Substitutions in a nanobody directed at a bacterial acylphosphatase

A tryptophan, its broad indole ring presented on a helix, is the most distinctive residue of the site studied here on an acylphosphatase from Bacillales. Around it lie both aliphatic and polar side chains. All structures and binding outcomes described below come from computation, and none has been tested at the bench.

Target sequence: MVRYHILVTGKVQGVGFRRFTQKQAVNLKIVGWVRNKLDGTVEIEAEGKPQNMNDFITLLWQGPLRAVVDQVQSQPIRGLKGYRRFVIKRNG

Starting nanobody: QVQLQESGGGLVQAGGSLRLSCAASGSVSSTDPRTWYRQAPGKQREWVATMLSDGSAIYASSVEGRFTLSRDNAKNTVYLQMNSLKPEDTAVYYCNLLKDGRQYWGQGTQVTVSS

Folding the sequences together gives this model.
């Protein structure tokens, strides 16, 4: 199990990105959360098996059809938070 | 530490076929996801197809039914079989690999489809 903090920049809000992220996380057994930030980015915290995390981050670079993803900044985090599901959080 | 080499591009008549190869070397696993992108002059880079770790493939709607991904795990190589090519498929095709949160890119291979 690995844990990542992920920031997605580009045309990524208002394009179905959070729903896309949740769908991919469920399919890949990734737990954590996603939210829109006030600066126009999408923020994610994710936990899962390393192989599934690679697939997950790969799909974030694609994004949903209407998105334009400029960058996916991923940072490994030491230790697990122990999330039990993947949720869409309130905007921050 | 990860190197990608695309090959198989060229000039082809509309309706023709090409097979692109993306060979990976260095610290790679056959299960590291491999993605093809393309970029035509004056346009943004476009996602084409992704091979996920379990060997399943997903395709952009513009190429589904015409393009097919496959892989040879022994050679750490992913292939893109491109059939029924159209002038709109003209682009530089780039291979991408994601490992441990990082992307690696090849140099690209030119595909030109004449009408």
């Amino acid at each position: 199990m690995v844990r990542y903090h992920i920031l997605v920049t580009g045309k990524v809000q208002g394009v179905g990105f959070r729903r896309f992220t949740q769908k991919q996380a469920v399919n890949l057994k990734i737990v954590g959360w996603v939210r829109n930030k006030l600066d126009g980015t999408v923020e994610i915290e994710a936990e899962g098996k390393p192989q599934n995390m690679n697939d997950f981050i790969t799909l974030l670079w694609q994004g949903p059809l209407r998105a334009v993803v400029d960058q996916v900044q991923s940072q490994p985090i030491r230790g697990l938070k122990g999330y039990r599901r993947f949720v869409i959080k309130r905007n921050g | 530490q990860v190197q990608l080499q695309e090959s198989g591009g060229g000039l082809v008549q509309a309706g023709g076929s090409l097979r692109l190869s993306c060979a990976a070397s260095g610290s790679v696993s056959s299960t590291d996801p491999r993605t093809w992108y393309r970029q035509a002059p004056g346009k943004q880079r476009e996602w084409v197809a992704t091979m996920l770790s379990d060997g399943s493939a997903i395709y952009a709607s513009s190429v589904e039914g015409r393009f097919t991904l496959s892989r040879d795990n022994a050679k750490n190589t992913v292939y893109l079989q491109m059939n029924s090519l159209k002038p709109e498929d003209t682009a530089v095709y780039y291979c991408n690999l994601l490992k441990d949160g990082r992307q690696y890119w090849g140099q690209g291979t030119q595909v030109t489809v004449s009408s």

Both chains are numbered sequentially, without an antibody numbering scheme. Initially, the binder's CDR3 rests Gln103 on that tryptophan, target Trp61, and Leu98 on Asn54 and Ile57, while the backbones of Asp100 and Gly101 hydrogen-bond to Asn54 and Ser74, respectively. From CDR1, Pro33 lies against target Asn54, Asp55 and Thr58. From CDR2, Leu52 covers target Asp55 and Leu59, and Ser53 bonds to Gln51 and Asp55. Framework Trp47 meets target Gln62. Each mutant is built from the running best and compared with it, and all substitutions are in the binder.

1. V28T is predicted to bind better than the starting design and becomes the running best. Neither valine nor threonine at this CDR1 position makes a lasting contact with the target, so the interface does not explain the gain.

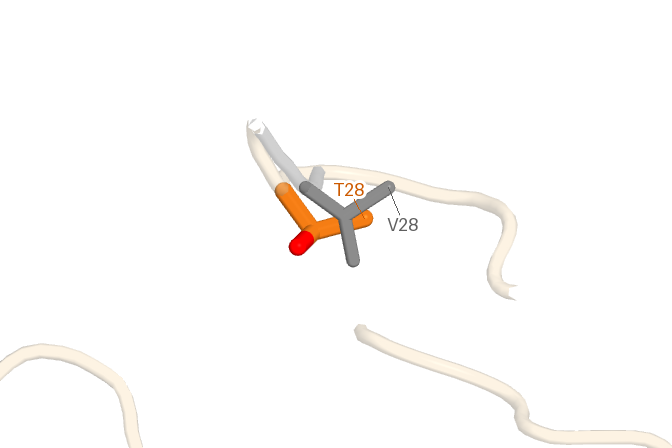
V28T, with no target residue near enough to draw; in the close-ups, old side chains are gray, new ones orange and target residues blue. In every panel, a dashed line is a polar contact in that particular model; the text counts only contacts that most of the models share.

2. L98R+Q103N is predicted to be severely damaging. The mutant cannot be placed reliably on the target, so its contacts are unknown. A long, charged arginine may fit poorly where leucine met target Asn54 and Ile57, but the shortening of Gln103 beside target Trp61 could also contribute.

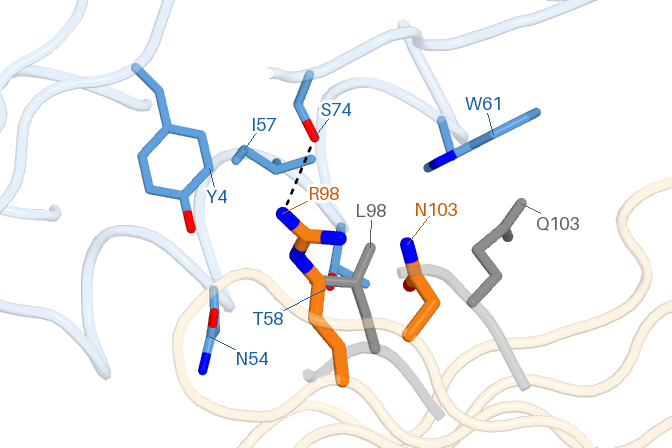
L98R+Q103N near target Asn54, Ile57, Thr58 and Trp61.

3. T50N scores far below the running best and yields no dependable binding mode. Thr50 in CDR2 only grazes target Thr58, which hardly accounts for so large a loss. Threonine favors strand geometry more than asparagine does, so the cause may lie within the binder.

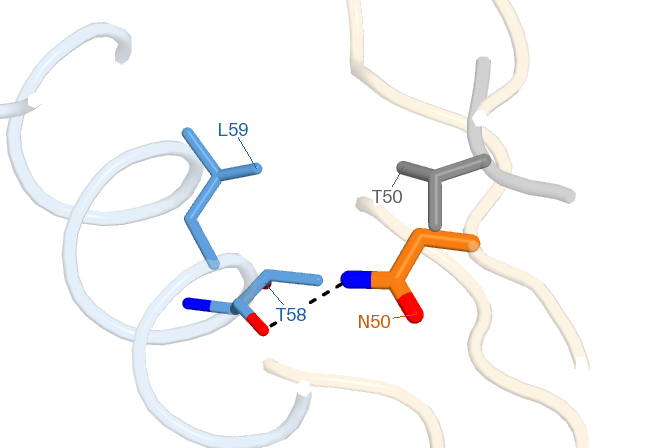
T50N beside target Thr58 and Leu59.

4. P33L+I58Y+D100L is predicted to bind much worse, and its position on the target is uncertain. It removes the rigid proline lying against target Asn54 and Thr58, enlarges a CDR2 residue that skimmed Leu59 and Gln62, and replaces the aspartate whose backbone bonded to Asn54. Their separate effects are unknown.

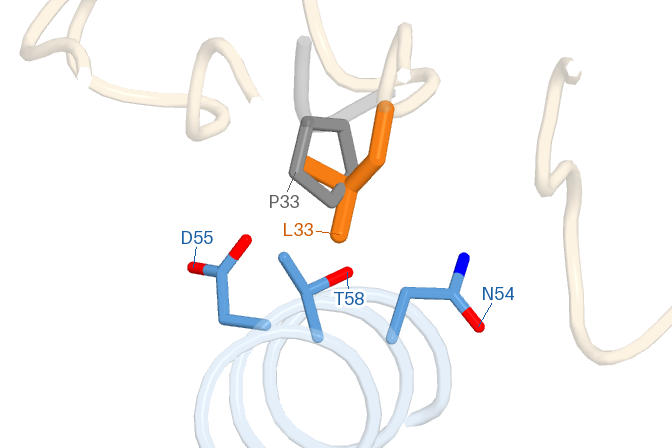
P33L with target Asn54, Asp55 and Thr58.

5. L52M is predicted to bind far more weakly. Methionine still lies against target Asp55 and Leu59, but the binder shifts on the target. A flexible, unbranched chain may locate CDR2 less firmly than leucine does, which suggests that hydrophobicity alone is insufficient here.

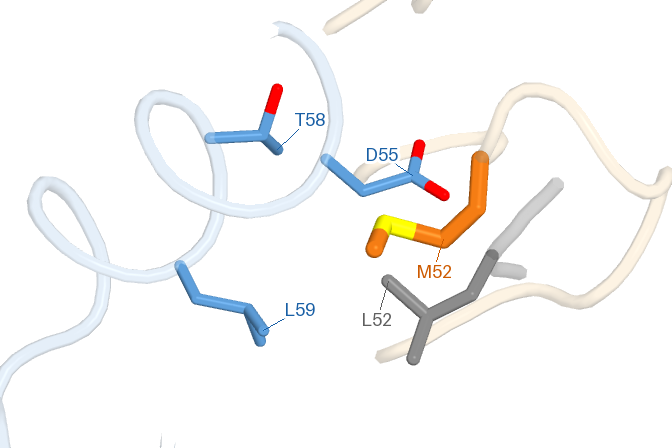
L52M with target Asp55, Thr58 and Leu59.

6. L52R also falls far below the running best, this time without a credible complex. Arginine might seem a natural partner for target Asp55, but this position also covers Leu59, and a mobile, charged side chain is probably a poor cover for that nonpolar surface.

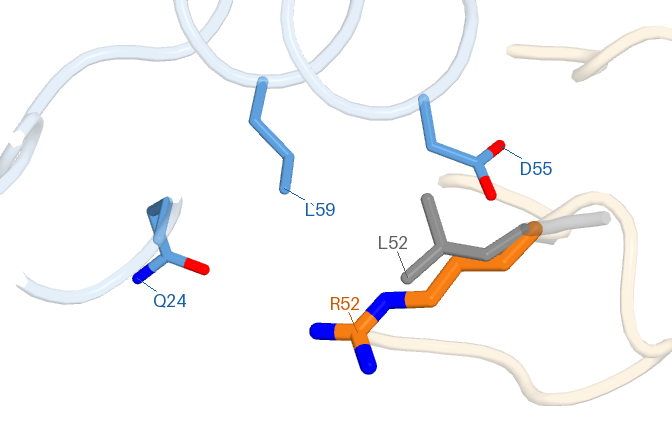
L52R near target Gln24, Asp55 and Leu59.

7. P33W+S53G+I58V is predicted to bind much worse, with no reliable placement. Tryptophan adds considerable bulk where proline met target Asn54 and Thr58, and glycine removes the serine hydroxyl that bonded to Asp55. Either could be costly, and the trimming of binder Ile58 cannot be judged separately.

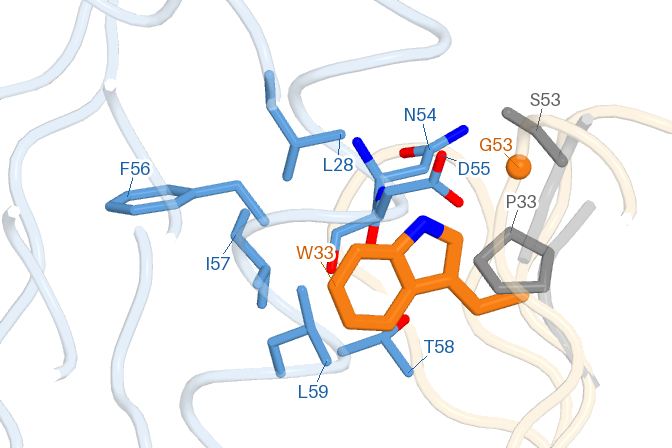
P33W+S53G laid onto the earlier design's pose, near target Asn54, Asp55, Thr58 and Leu59.

8. L98F on its own is predicted to be strongly damaging. Phenylalanine keeps the contacts with target Asn54 and Ile57, but the backbone bond from binder Gly101 to target Ser74 disappears. The larger ring plausibly props CDR3 away from the strand carrying Ser74.

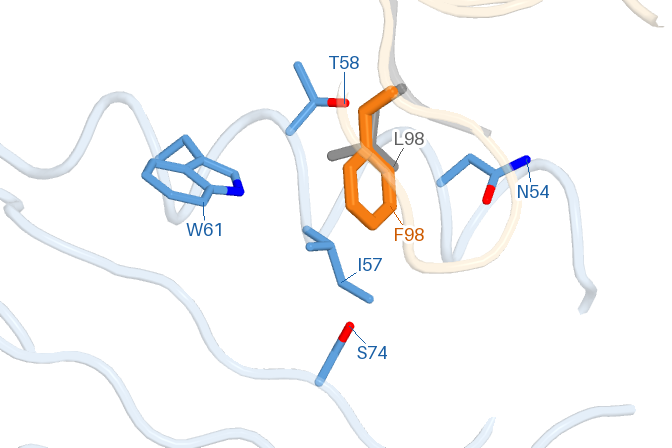
L98F among target Asn54, Ile57, Thr58, Trp61 and Ser74.

9. L52N+D100P+G101D scores far below the running best and cannot be positioned with confidence. Asparagine offers little nonpolar surface to target Leu59. Proline and aspartate both restrict a CDR3 backbone that had bonded to target Asn54 and Ser74, so there are several possible causes.

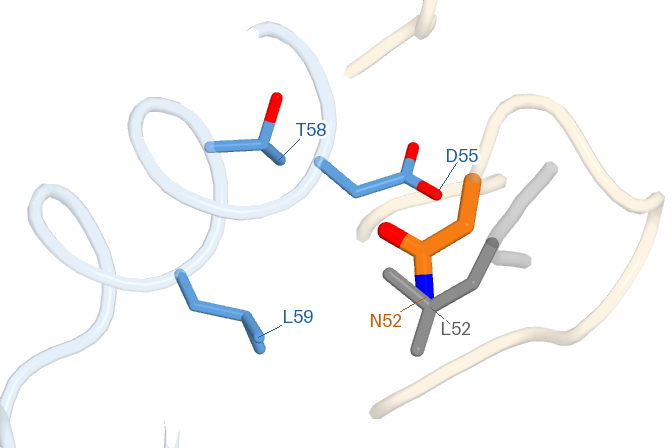
L52N beside target Asp55, Thr58 and Leu59.

10. S53N+L98T+G101I is predicted to bind far more weakly. Asn53 keeps the contact with target Gln51 and the backbone bond to Asp55, but lacks serine's side-chain bond. Thr98 stays on target Asn54 and Ile57 and adds a hydrogen bond to Thr58. Ile101 presses against target Tyr4, Ile57 and Ser74, without glycine's backbone bond to Ser74. The new contacts apparently fail to repay the lost bonds.

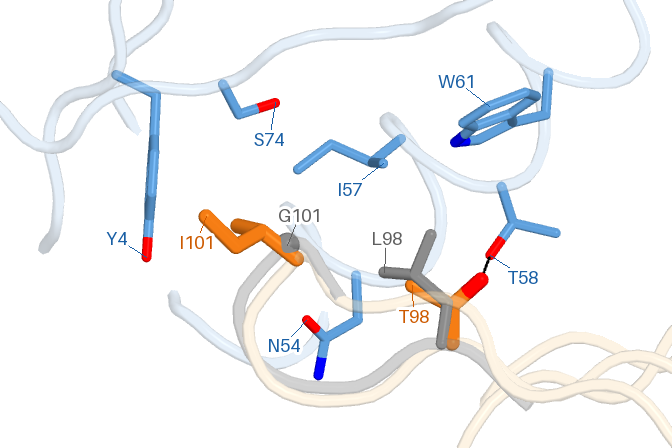
G101I and L98T with target Tyr4, Asn54, Ile57, Thr58 and Ser74.

11. T35A+S53D+L98N is predicted to be highly damaging, and no trustworthy complex emerges. Thr35 in CDR1 had only brushed target Thr58. Aspartate at 53 would bring a negative charge close to target Asp55, and asparagine at 98 would set a polar amide against Ile57. Both look unfavorable, though neither is tested alone.

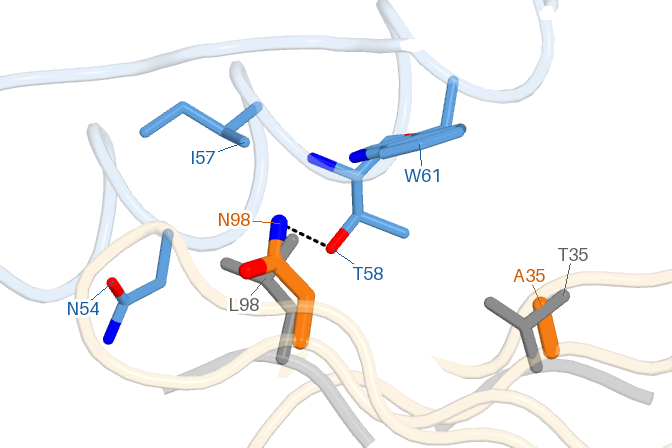
L98N and T35A near target Asn54, Ile57, Thr58 and Trp61.

12. L98V+Q103A is predicted to bind more tightly, and both substitutions are carried forward. Valine retains target Asn54 and Ile57 and also meets Thr58, while alanine remains against Trp61. The framework gains contacts too: binder Tyr37 and Arg45 bond to the backbone of target Gln62 and Val69, respectively, and Gln44 rests on Val68. The smaller CDR3 side chains may together let the binder settle closer.

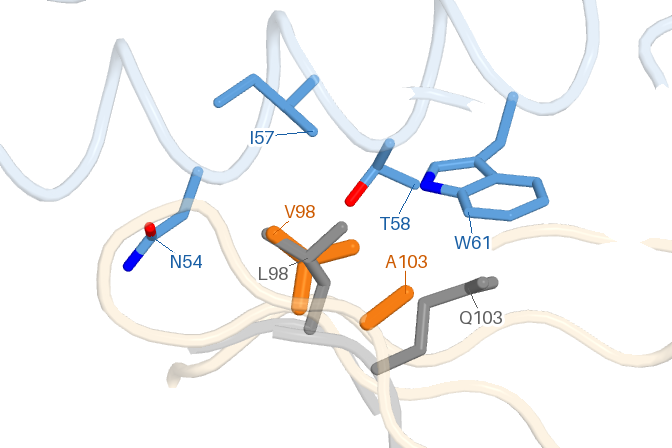
L98V+Q103A against target Asn54, Ile57, Thr58 and Trp61.

13. T35N scores below the new running best. Asparagine turns a glancing contact with target Thr58 into a bond to its backbone. Binder Arg45 also gains a bond to the backbone of target Asp70, and Thr50 one to Gln62, but Tyr37 loses its bond to the Gln62 backbone. The rearranged network seems a poorer fit despite its additions.

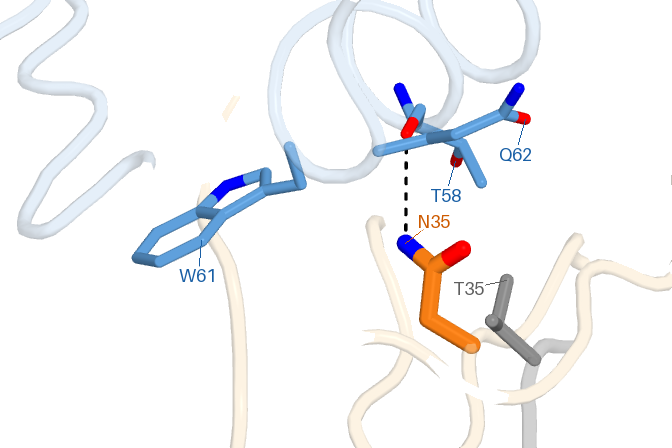
T35N with target Thr58, Trp61 and Gln62.

14. G101D is predicted to bind worse. Aspartate bonds to target Ser74 and Gln71 and lies against Gln73, but glycine's backbone bond to Asn54 is gone. Binder Pro33 moves from target Asn54 to Asp55, Val98 reaches Trp61, and Tyr37 and Gln44 lose their holds on Gln62 and Val68. Accommodating the side chain appears to disturb the wider interface.

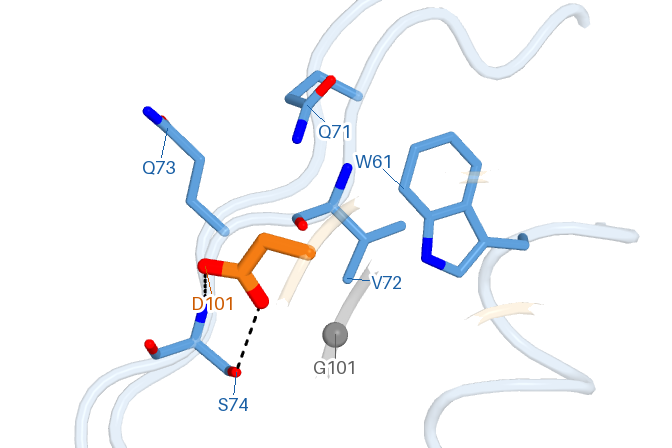
G101D near target Gln71, Gln73 and Ser74, with the old binder laid onto the new pose.

15. L52Y+A57I+I58V is predicted to be advantageous and becomes the running best. Tyrosine takes over leucine's contacts with target Asp55 and Leu59. Binder residue 57 has no steady contact before or after, and Val58 gives up isoleucine's faint touch on target Leu59 and Gln62. Elsewhere, binder Thr31 now rests on target Gln51, and Tyr37 on Gln62. A rigid ring with a polar tip plausibly suits this mixed surface, but the credit belongs to the three substitutions jointly.

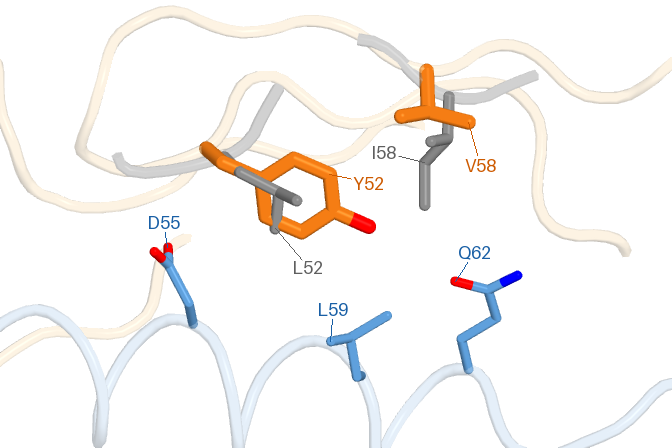
L52Y and I58V with target Asp55, Leu59 and Gln62.

16. Y52W+G101A+A103L is predicted to bind more weakly. Tryptophan extends the contacts of position 52 to target Thr58, alanine keeps glycine's backbone bonds while touching Tyr4 and Ile57, and leucine stays on Trp61. However, binder Pro33 leaves target Thr58, and Tyr37 loses its bond to the Gln62 backbone. The combined bulk may hold the binder slightly off the helix.

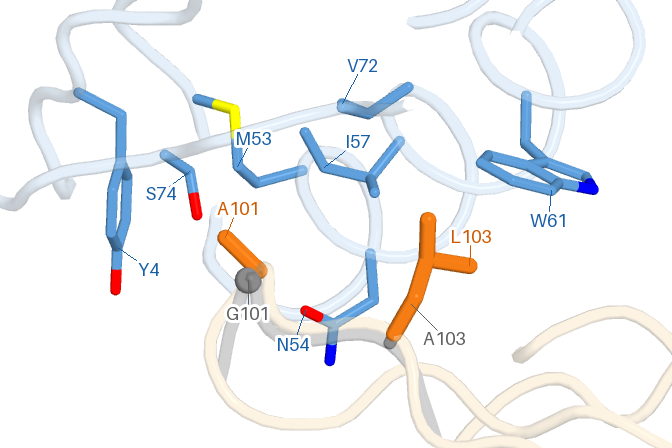
G101A and A103L among target Tyr4, Asn54, Ile57, Trp61 and Ser74.

17. T50A+Y52R scores below the running best. Alanine loses threonine's marginal contact with target Thr58, and arginine only skims Asp55 and Leu59, although binder Pro33 gains a contact with Asp55. The loss of tyrosine's close fit is a likely cause, consistent with L52R, but T50A may share the blame.

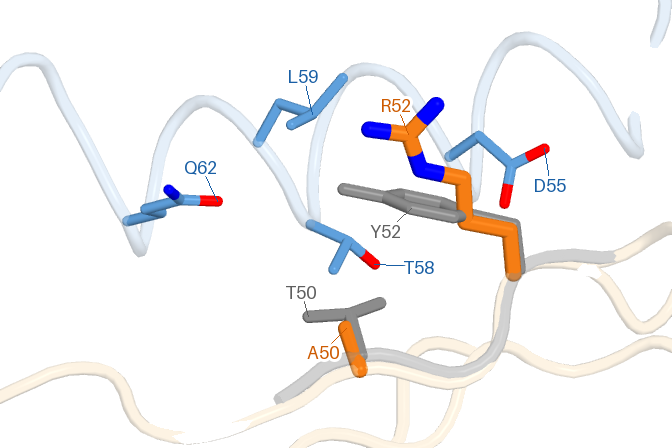
T50A+Y52R near target Asp55, Thr58, Leu59 and Gln62.

18. G101E is predicted to bind much worse. Glutamate preserves the backbone bonds to target Asn54 and Ser74, bonds to Tyr4, and lies against Tyr4, Met53 and Ile57. The backbone of binder Asp100, meanwhile, loses its own bond to Tyr4. Placing a carboxylate among largely nonpolar side chains probably costs more in desolvation than the new bond returns.

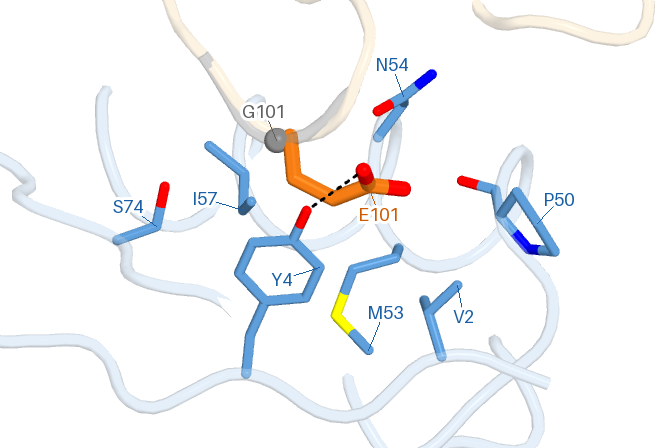
G101E with target Tyr4, Met53, Asn54, Ile57 and Ser74.

19. D32G+T50S+Y52F is predicted to bind worse. Glycine drops a slight CDR1 contact with target Asn54, serine brushes Gln62 instead of Thr58, and phenylalanine covers Asp55, Thr58 and Leu59. Binder Thr31 loses both its packing and its hydrogen bond with target Gln51. A looser CDR1 could explain this, so the result does not establish a need for the tyrosine hydroxyl.

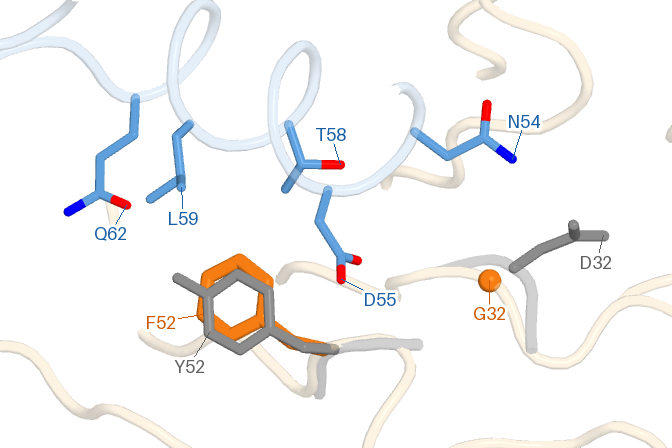
Y52F and D32G near target Asn54, Asp55, Thr58 and Leu59.

The best design overall is mutant 15, which carries V28T+L52Y+A57I+I58V+L98V+Q103A. It is predicted to bind far better than the starting nanobody, and its interface is modelled with confidence.

Final sequence: QVQLQESGGGLVQAGGSLRLSCAASGSTSSTDPRTWYRQAPGKQREWVATMYSDGSIVYASSVEGRFTLSRDNAKNTVYLQMNSLKPEDTAVYYCNLVKDGRAYWGQGTQVTVSS

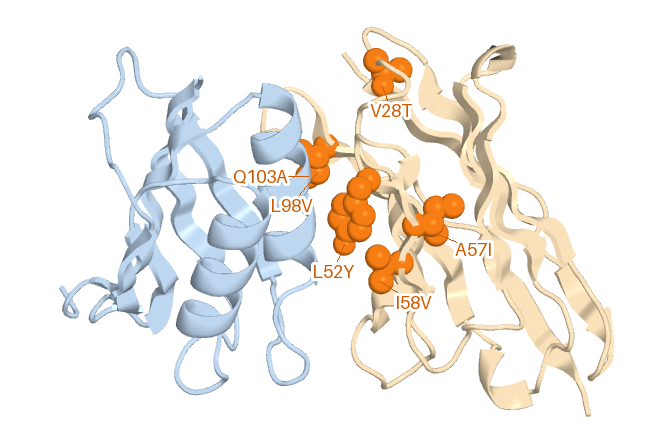
The whole final complex, with the target pale blue, the binder pale orange and side chains that differ from the start as orange spheres.

Against this target, the predictions favor a compact CDR3 lying close to the helix. Small nonpolar side chains do best as a pair, with Val98 on target Asn54, Ile57 and Thr58, and Ala103 sharing Trp61 with framework Trp105. Glycine is preferred at 101, where it and Asp100 use their backbones to bond to target Tyr4, Asn54 and Ser74. Phenylalanine at 98 and acidic residues at 101 are disfavored even as single substitutions.

Further along the interface, the favored design retains Pro33 on target Asn54 and Thr58, Thr31 on Gln51, and the small hydroxyl side chain of Ser53 bonded to Asp55. Position 52, over target Asp55 and Leu59, appears to suit leucine or, in the best combination, tyrosine, while flexible methionine and arginine fare poorly. The framework completes the site, with Tyr37 and Trp47 on target Gln62, Gln44 on Val68 and Arg45 bonded to the Val69 backbone. Asparagine is best avoided at binder positions 35 and 50. More generally, the predictions favor preserving this overall fit over adding a local contact that displaces others.